Mutating an antibody Fv against an archaeal DUF1922 domain-containing protein

Target sequence: MARLKFKKKCNICKDEWVIVHPREYTICTKCHMKQIFSEEITAKKYEFLNISKRLYEQSRFLRNIRQAYLMYKNLTAKQISAFKDTVKKVKEGKDDSE

Starting Fv: VH: QVQLQQSDAELVKPGASVKISCKASGYFSFMMVIHWVKQKPEQGLEWIGYIIFPGIESKYNEKFKGKATLTADKSSSTAYMQLNSLTSEDSAVYFCKMDLAAYWGQGTTLTVSS VL: DIVMTQSQKFMSTSLGNRVSVTCKASQNIKGPPAWFQQKPGQSPKTLIYSLIPLFSGVPDRFTGSGSGTDFTLTINNVQSEDLAEYFCQQVYTFPLTFGGGTKLEIK

The predicted pose of the binder on its target:
Amino acid sequence: MARLKFKKKCNICKDEWVIVHPREYTICTKCHMKQIFSEEITAKKYEFLNISKRLYEQSRFLRNIRQAYLMYKNLTAKQISAFKDTVKKVKEGKDDSE
Amino acid sequence: QVQLQQSDAELVKPGASVKISCKASGYFSFMMVIHWVKQKPEQGLEWIGYIIFPGIESKYNEKFKGKATLTADKSSSTAYMQLNSLTSEDSAVYFCKMDLAAYWGQGTTLTVSS
Amino acid sequence: DIVMTQSQKFMSTSLGNRVSVTCKASQNIKGPPAWFQQKPGQSPKTLIYSLIPLFSGVPDRFTGSGSGTDFTLTINNVQSEDLAEYFCQQVYTFPLTFGGGTKLEIK
């Protein structure tokens, strides 16, 4: 883990403290989960996004990809590949990025 | 690289309603939080509230509850602010701005005149 | 509500000078304010946002400082394009509140 992280208040609720890198948008996991689960994902091409909420709670990167899909209704091949690789790492307990 | 384009100036009569749009274009790597701000001539800035994409949640300055209603259309990345029961005190320039970045809309001038 | 006060409504300076725009909060805020520049006839532009002191395209001569209730935007080596009104905003407690503004004139 790099020592570049700050402790800042969530920009959405202004209540929860969040540890972030510089230049990251400061959002707590609770607010982020509420946003990315505001809508069901039904497109067949994107069924791979329908994983357990626990996996999303454990990885900001996974949450960012789901957010990008909900915003644009599309993901690049790199985003899809990186998502699937990260899911494997989180399930194996190898990804602790938050 | 993100631009906010607002709807054109409005001239309306007292008691009417108006709906101002704010369309976001470009790529977002972060959650989109659109704030609305009022500026009267020779006066300061007042925060009205925000609306969030994709969840479409809003928060208001208490002073503007009942006056302003914030909505959005996710498919077009457009936020809206409706102002009701207009009076001359509502005559102002209204801006939208994005929370994460430096982007402000160009402003929409509202003139309420009988 | 947290009142943000910019006690100097108008300031005049000469090219190349250093100026300080002050902003005082009515109570301690949990971090530095945002700073905005509004040139005549234009919409505001963000100079400094919270813990991101400068955005891409903002000259290095703009610097934010201060803590608690007293905050300063410093403009070094003032240029003619710095003719504008400057606003602070606290972004930590709802409702978000702006200072009254400081108009900078260049002699």

The site combines a loop-rich patch of the target, around Ile12, Lys14 and Tyr25, with helical stretches around Gln35 and Met71. Binder residues are marked HC (heavy chain) or LC (light chain) and numbered sequentially along each chain; unmarked residues are the target's. Every structure and outcome here is a model's prediction, not a laboratory measurement. Each mutant is built on and compared with the baseline, the best design so far.

1. HC p.Leu100Gly removes a CDR-H3 side chain whose contacts are unknown, since the starting Fv has no reliable pose. Computed binding goes up, and the mutant becomes the baseline. The glycine makes no lasting target contact, so the benefit is probably indirect, perhaps through less crowding or a freer loop.

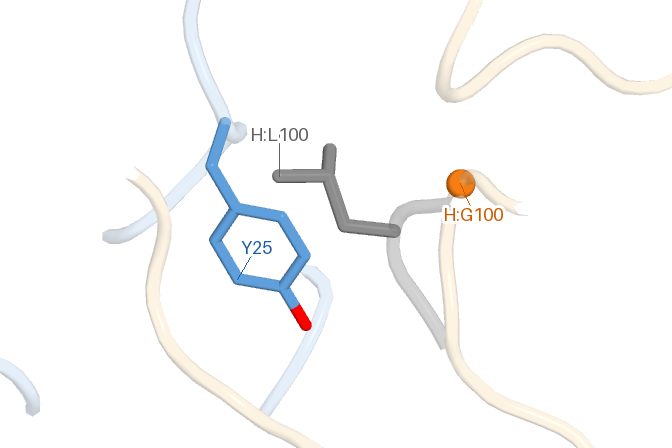
HC p.Leu100Gly near Tyr25, with the old side chain in gray, the new in orange and target residues in blue. Each close-up shows one of several predicted models, with close polar atoms joined by dashes; the description keeps to bonds found in a majority of the models.

2. HC p.Asp99Asn neutralizes the neighboring CDR-H3 residue, which hydrogen-bonds to Tyr25 and lies against it. The mutation is predicted to be very harmful, and the aspartate stays. The mutant cannot be placed with confidence. Since asparagine is similar in size, the carboxylate, a stronger hydrogen-bond acceptor, probably matters.

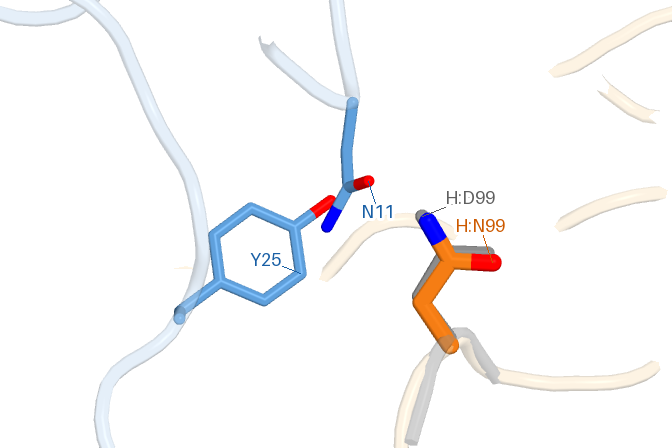
HC p.Asp99Asn, overlaid on the baseline pose, with Asn11 and Tyr25.

3. HC p.Pro54Leu replaces a CDR-H2 proline resting on the helical residues Leu70 and Met71. It is expected to enhance affinity and is carried forward. Leucine keeps those contacts and reaches Gln35 and Ile36, plausibly filling a largely nonpolar space better. The HC Gly55 backbone switches its hydrogen bond from Gln35 to Ser38, HC Lys74 bonds to the Leu70 backbone, and LC Ile52 meets Phe6, while HC Glu57 stops packing against Lys34.

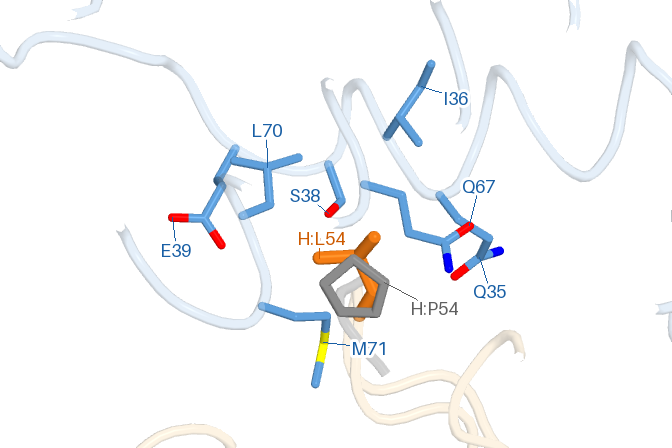
HC p.Pro54Leu with Gln35, Ile36, Leu70 and Met71.

4. HC p.Tyr27Gln removes a CDR-H1 ring that leans on Tyr72. Computed binding is essentially unchanged, so the baseline stands. Glutamine only grazes Tyr72, but HC Phe28 now packs there and may compensate.

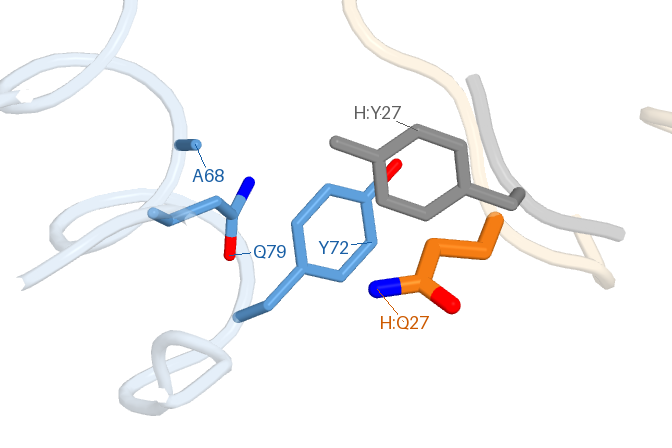
HC p.Tyr27Gln with Ala68, Tyr72 and Gln79.

5. HC p.Leu54Thr puts a shorter, polar side chain where leucine contacts Gln35, Ile36, Leu70 and Met71. Computed binding goes down sharply, and leucine is retained. No reliable pose emerges; threonine probably offers too little reach and nonpolar surface.

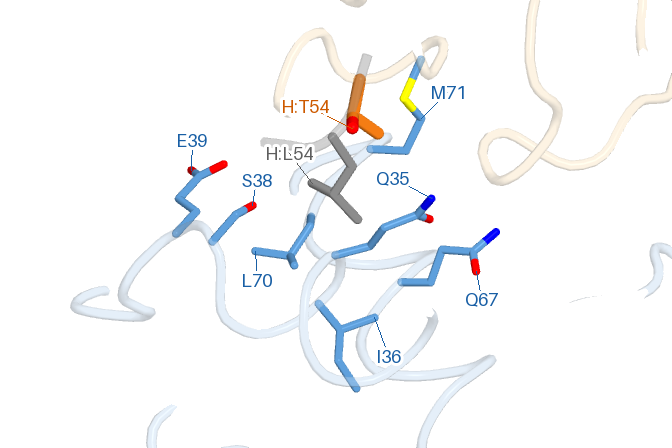
HC p.Leu54Thr with Gln35, Ile36, Leu70 and Met71.

6. LC p.Ile52Val trims a CDR-L2 residue that touches Phe6 and Pro22. The mutation is predicted to be harmless but brings no gain and is not kept. Valine loses steady contact with the target, while LC Tyr92 picks up Lys9. The isoleucine's contacts seem peripheral.

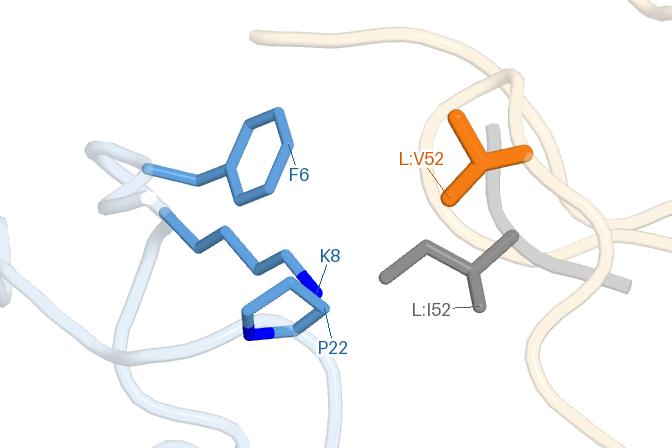
LC p.Ile52Val with Phe6, Lys8 and Pro22.

7. HC p.Leu54Phe exchanges the leucine lying against Gln35, Ile36, Leu70 and Met71 for an aromatic residue. It is expected to reduce affinity greatly and is discarded. The pose becomes uncertain. Phenylalanine is also hydrophobic, so its bulk or flat shape is the likely problem.

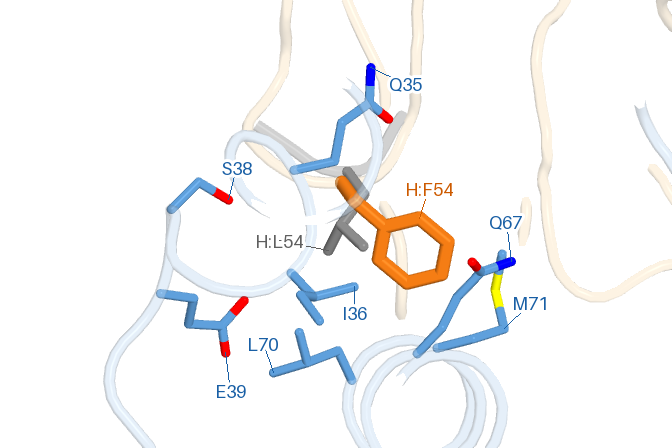
HC p.Leu54Phe with Gln35, Ile36, Leu70 and Met71.

8. HC p.Val33Thr swaps a methyl for a hydroxyl on a CDR-H1 residue that just brushes Ile12 and Tyr25. Computed binding goes down, and valine stays. Threonine does hydrogen-bond to Tyr25, and LC Tyr92 gains contact with Lys9, but the bond may not repay the cost of taking the hydroxyl out of water.

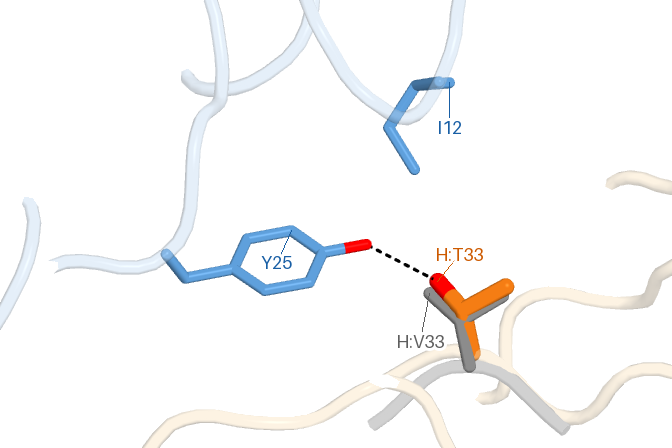
HC p.Val33Thr with Ile12 and Tyr25.

9. HC p.Leu54Gly deletes the side chain that spans Gln35, Ile36, Leu70 and Met71. This is predicted to be very harmful, and the baseline holds. The model finds no dependable pose, presumably because the packing is gone and the loop is looser.

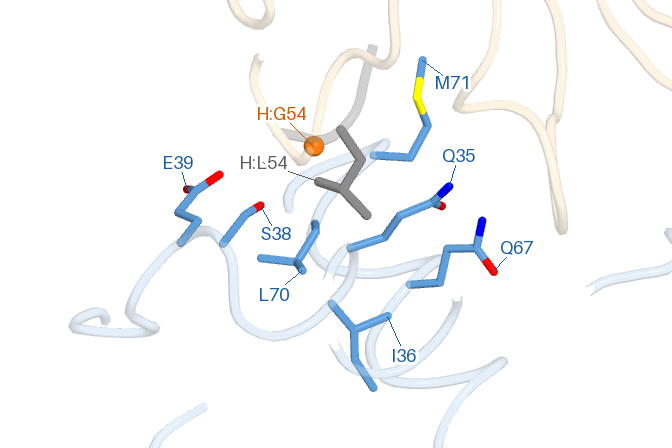
HC p.Leu54Gly with Gln35, Ile36, Leu70 and Met71.

10. LC p.Phe94Tyr adds a hydroxyl to a CDR-L3 ring that lies along Lys14. The mutation is expected to enhance affinity and joins the baseline. Tyrosine still contacts Lys14, now packs against Ile12, and hydrogen-bonds to the backbone of Asn11 and Ile12. Loops often leave backbone groups unpaired, which probably suits a ring with a polar tip.

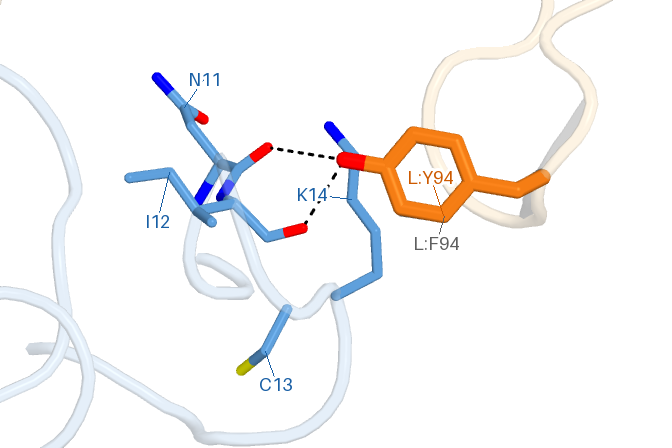
LC p.Phe94Tyr with Asn11, Ile12, Cys13 and Lys14.

11. HC p.Leu54Phe is tested on the updated baseline, where leucine touches Gln35, Leu70 and Met71. Computed binding goes down steeply, and the mutant is dropped. This time the ring is placed and meets the same residues, while HC Phe28 gains and HC Lys74 loses packing on Met71. These contacts hardly explain so large a loss, though a poor fit remains plausible.

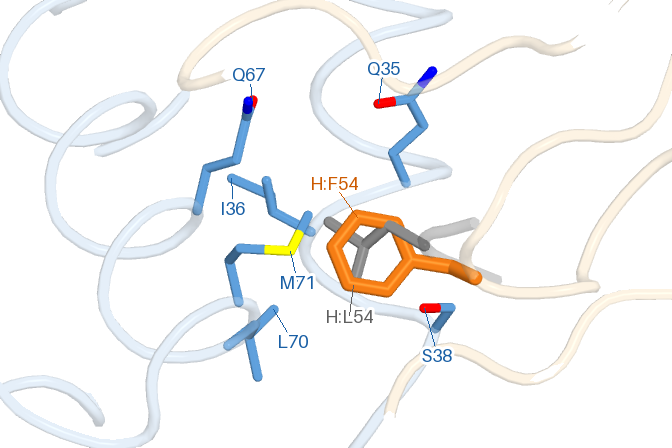
HC p.Leu54Phe with Gln35, Gln67, Leu70 and Met71.

12. HC p.Met32Gln makes a CDR-H1 residue polar where it rests against Met71. It is predicted to be harmful, so methionine remains. Glutamine keeps no stable target contact; its amide is probably a poor partner for a nonpolar thioether.

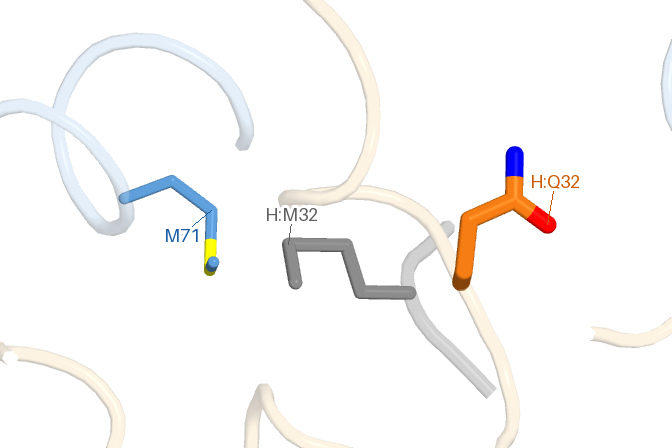
HC p.Met32Gln with Met71.

13. HC p.Ile52His introduces an imidazole where a CDR-H2 isoleucine contacts Ile12 and Gln35. The mutant is expected to reduce affinity severely and is set aside. Histidine packs against and hydrogen-bonds to Gln35 but leaves Ile12. HC Glu57 loses its Lys34 salt bridge and Gln35 hydrogen bond, and HC Gly55 its bond to Ser38. New packing by HC Met31 and HC Ile56 apparently cannot offset this disruption.

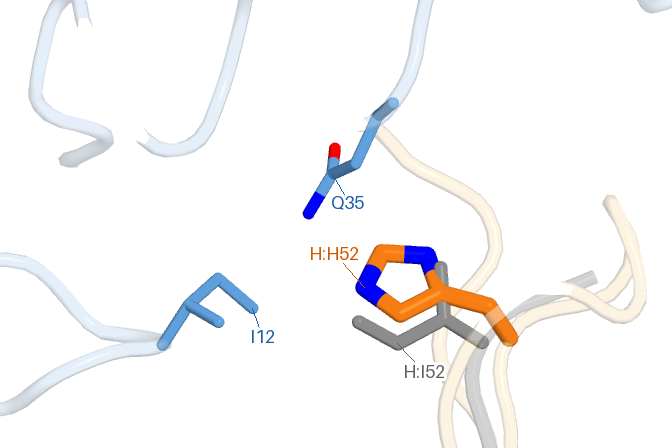
HC p.Ile52His with Ile12 and Gln35.

14. HC p.Met31Pro replaces a flexible CDR-H1 residue that touches Tyr25 and Gln35. It is predicted to be helpful and enters the baseline. Proline keeps Tyr25 and trades Gln35 for Gln67, although HC Glu57 no longer bonds to Gln35 and LC Ile52 leaves Phe6. The contacts alone do not explain the gain; proline may stiffen the loop in a suitable shape.

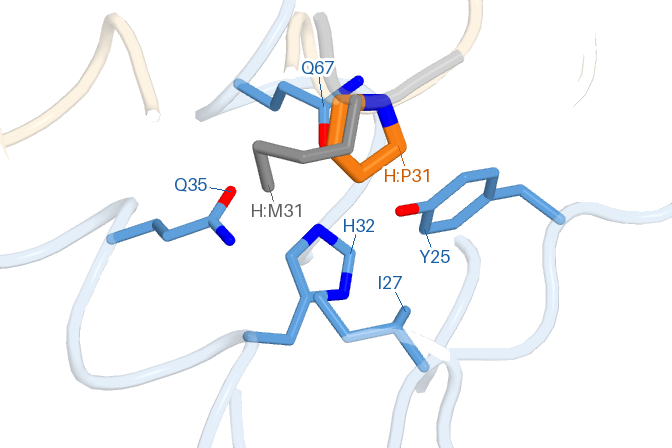
HC p.Met31Pro with Tyr25, Gln35 and Gln67.

15. LC p.Val91Ile enlarges a CDR-L3 residue whose backbone hydrogen-bonds to Lys14. Computed binding stays about level, and valine is kept. The bond persists, as suits an interaction that needs no particular side chain. LC Lys30 is no longer close to the like-charged Lys9, without evident benefit.

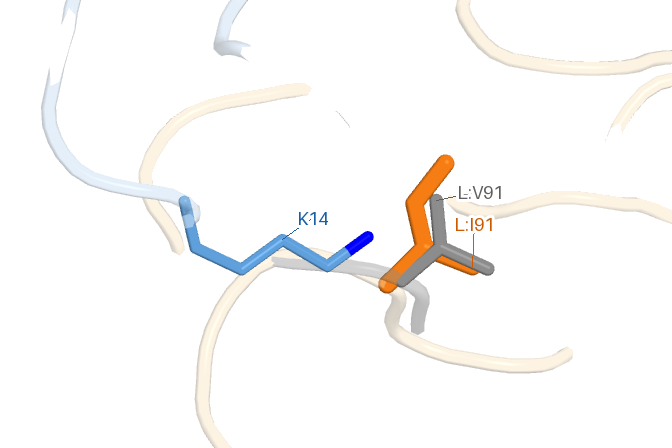
LC p.Val91Ile with Lys14.

16. LC p.Leu51Gln alters a CDR-L2 residue with no consistent target contact. It is predicted to be harmless, with no advantage over the baseline, which stands. Glutamine merely skims Phe6, suggesting that this position lies at the edge of the interface.

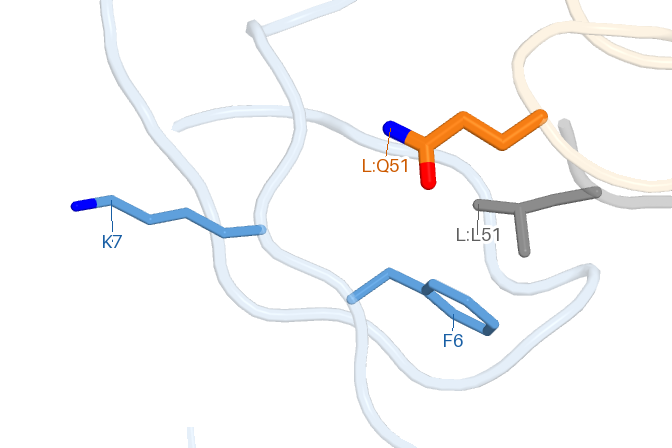
LC p.Leu51Gln, with the baseline overlaid on the mutant pose, near Phe6 and Lys7.

17. HC p.Val33Trp places a large ring system where valine lightly touches Ile12 and Tyr25. Computed binding goes down markedly, and the mutant is rejected. Tryptophan packs on Ile12 and HC Pro31 gains Gln35, but HC Ile52 loses both Ile12 and Gln35. The indole seems to displace a useful neighbor.

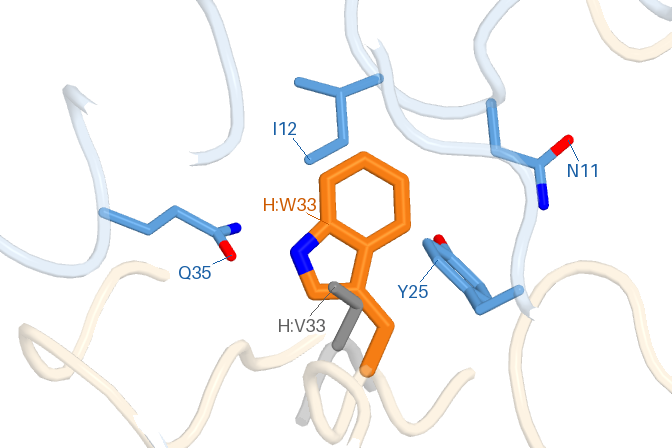
HC p.Val33Trp with Asn11, Ile12, Tyr25 and Gln35.

The best design combines HC p.Met31Pro + p.Pro54Leu + p.Leu100Gly with LC p.Phe94Tyr. It is predicted to bind far better than the starting Fv, and its interface is modelled with confidence.

Final Fv: VH: QVQLQQSDAELVKPGASVKISCKASGYFSFPMVIHWVKQKPEQGLEWIGYIIFLGIESKYNEKFKGKATLTADKSSSTAYMQLNSLTSEDSAVYFCKMDGAAYWGQGTTLTVSS VL: DIVMTQSQKFMSTSLGNRVSVTCKASQNIKGPPAWFQQKPGQSPKTLIYSLIPLFSGVPDRFTGSGSGTDFTLTINNVQSEDLAEYFCQQVYTYPLTFGGGTKLEIK

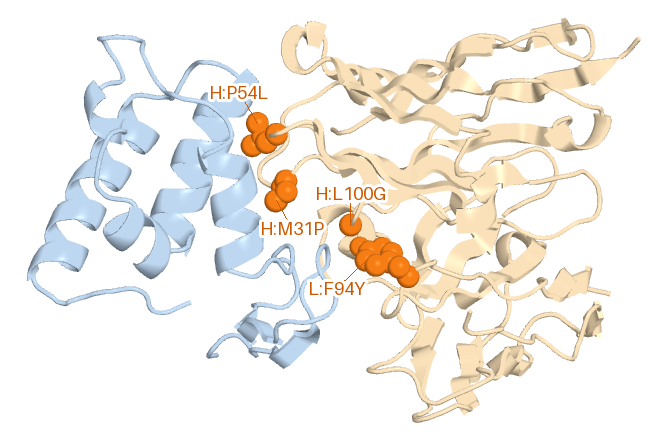
The final complex, with the target in pale blue, the binder in pale orange and side chains that differ from the start as orange spheres.

On the target's helices, the predictions favor well-fitted nonpolar side chains: leucine at HC 54 against Gln35, Gln67, Leu70 and Met71, methionine at HC 32 against Met71, and isoleucine at HC 52 between Gln35 and the loop residue Ile12. At Tyr25 they favor aspartate at HC 99 and proline at HC 31, with a small nonpolar residue at HC 33 and glycine rather than leucine at HC 100. The loop from Asn11 to Lys14 suits a tyrosine at LC 94, which both packs and bonds to backbone. Salt bridges from HC Glu57 to Lys34 and from the framework residue HC Lys74 to Glu39 also appear, though neither binder residue is mutated to test them.

HC 27 and LC 51, 52 and 91 tolerate the substitutions tried. The predictions disfavor shrinking HC 54 or making it aromatic, neutralizing HC 99, adding bulk at HC 33, and placing polar groups at HC 32, 33 or 52, even where a new hydrogen bond forms.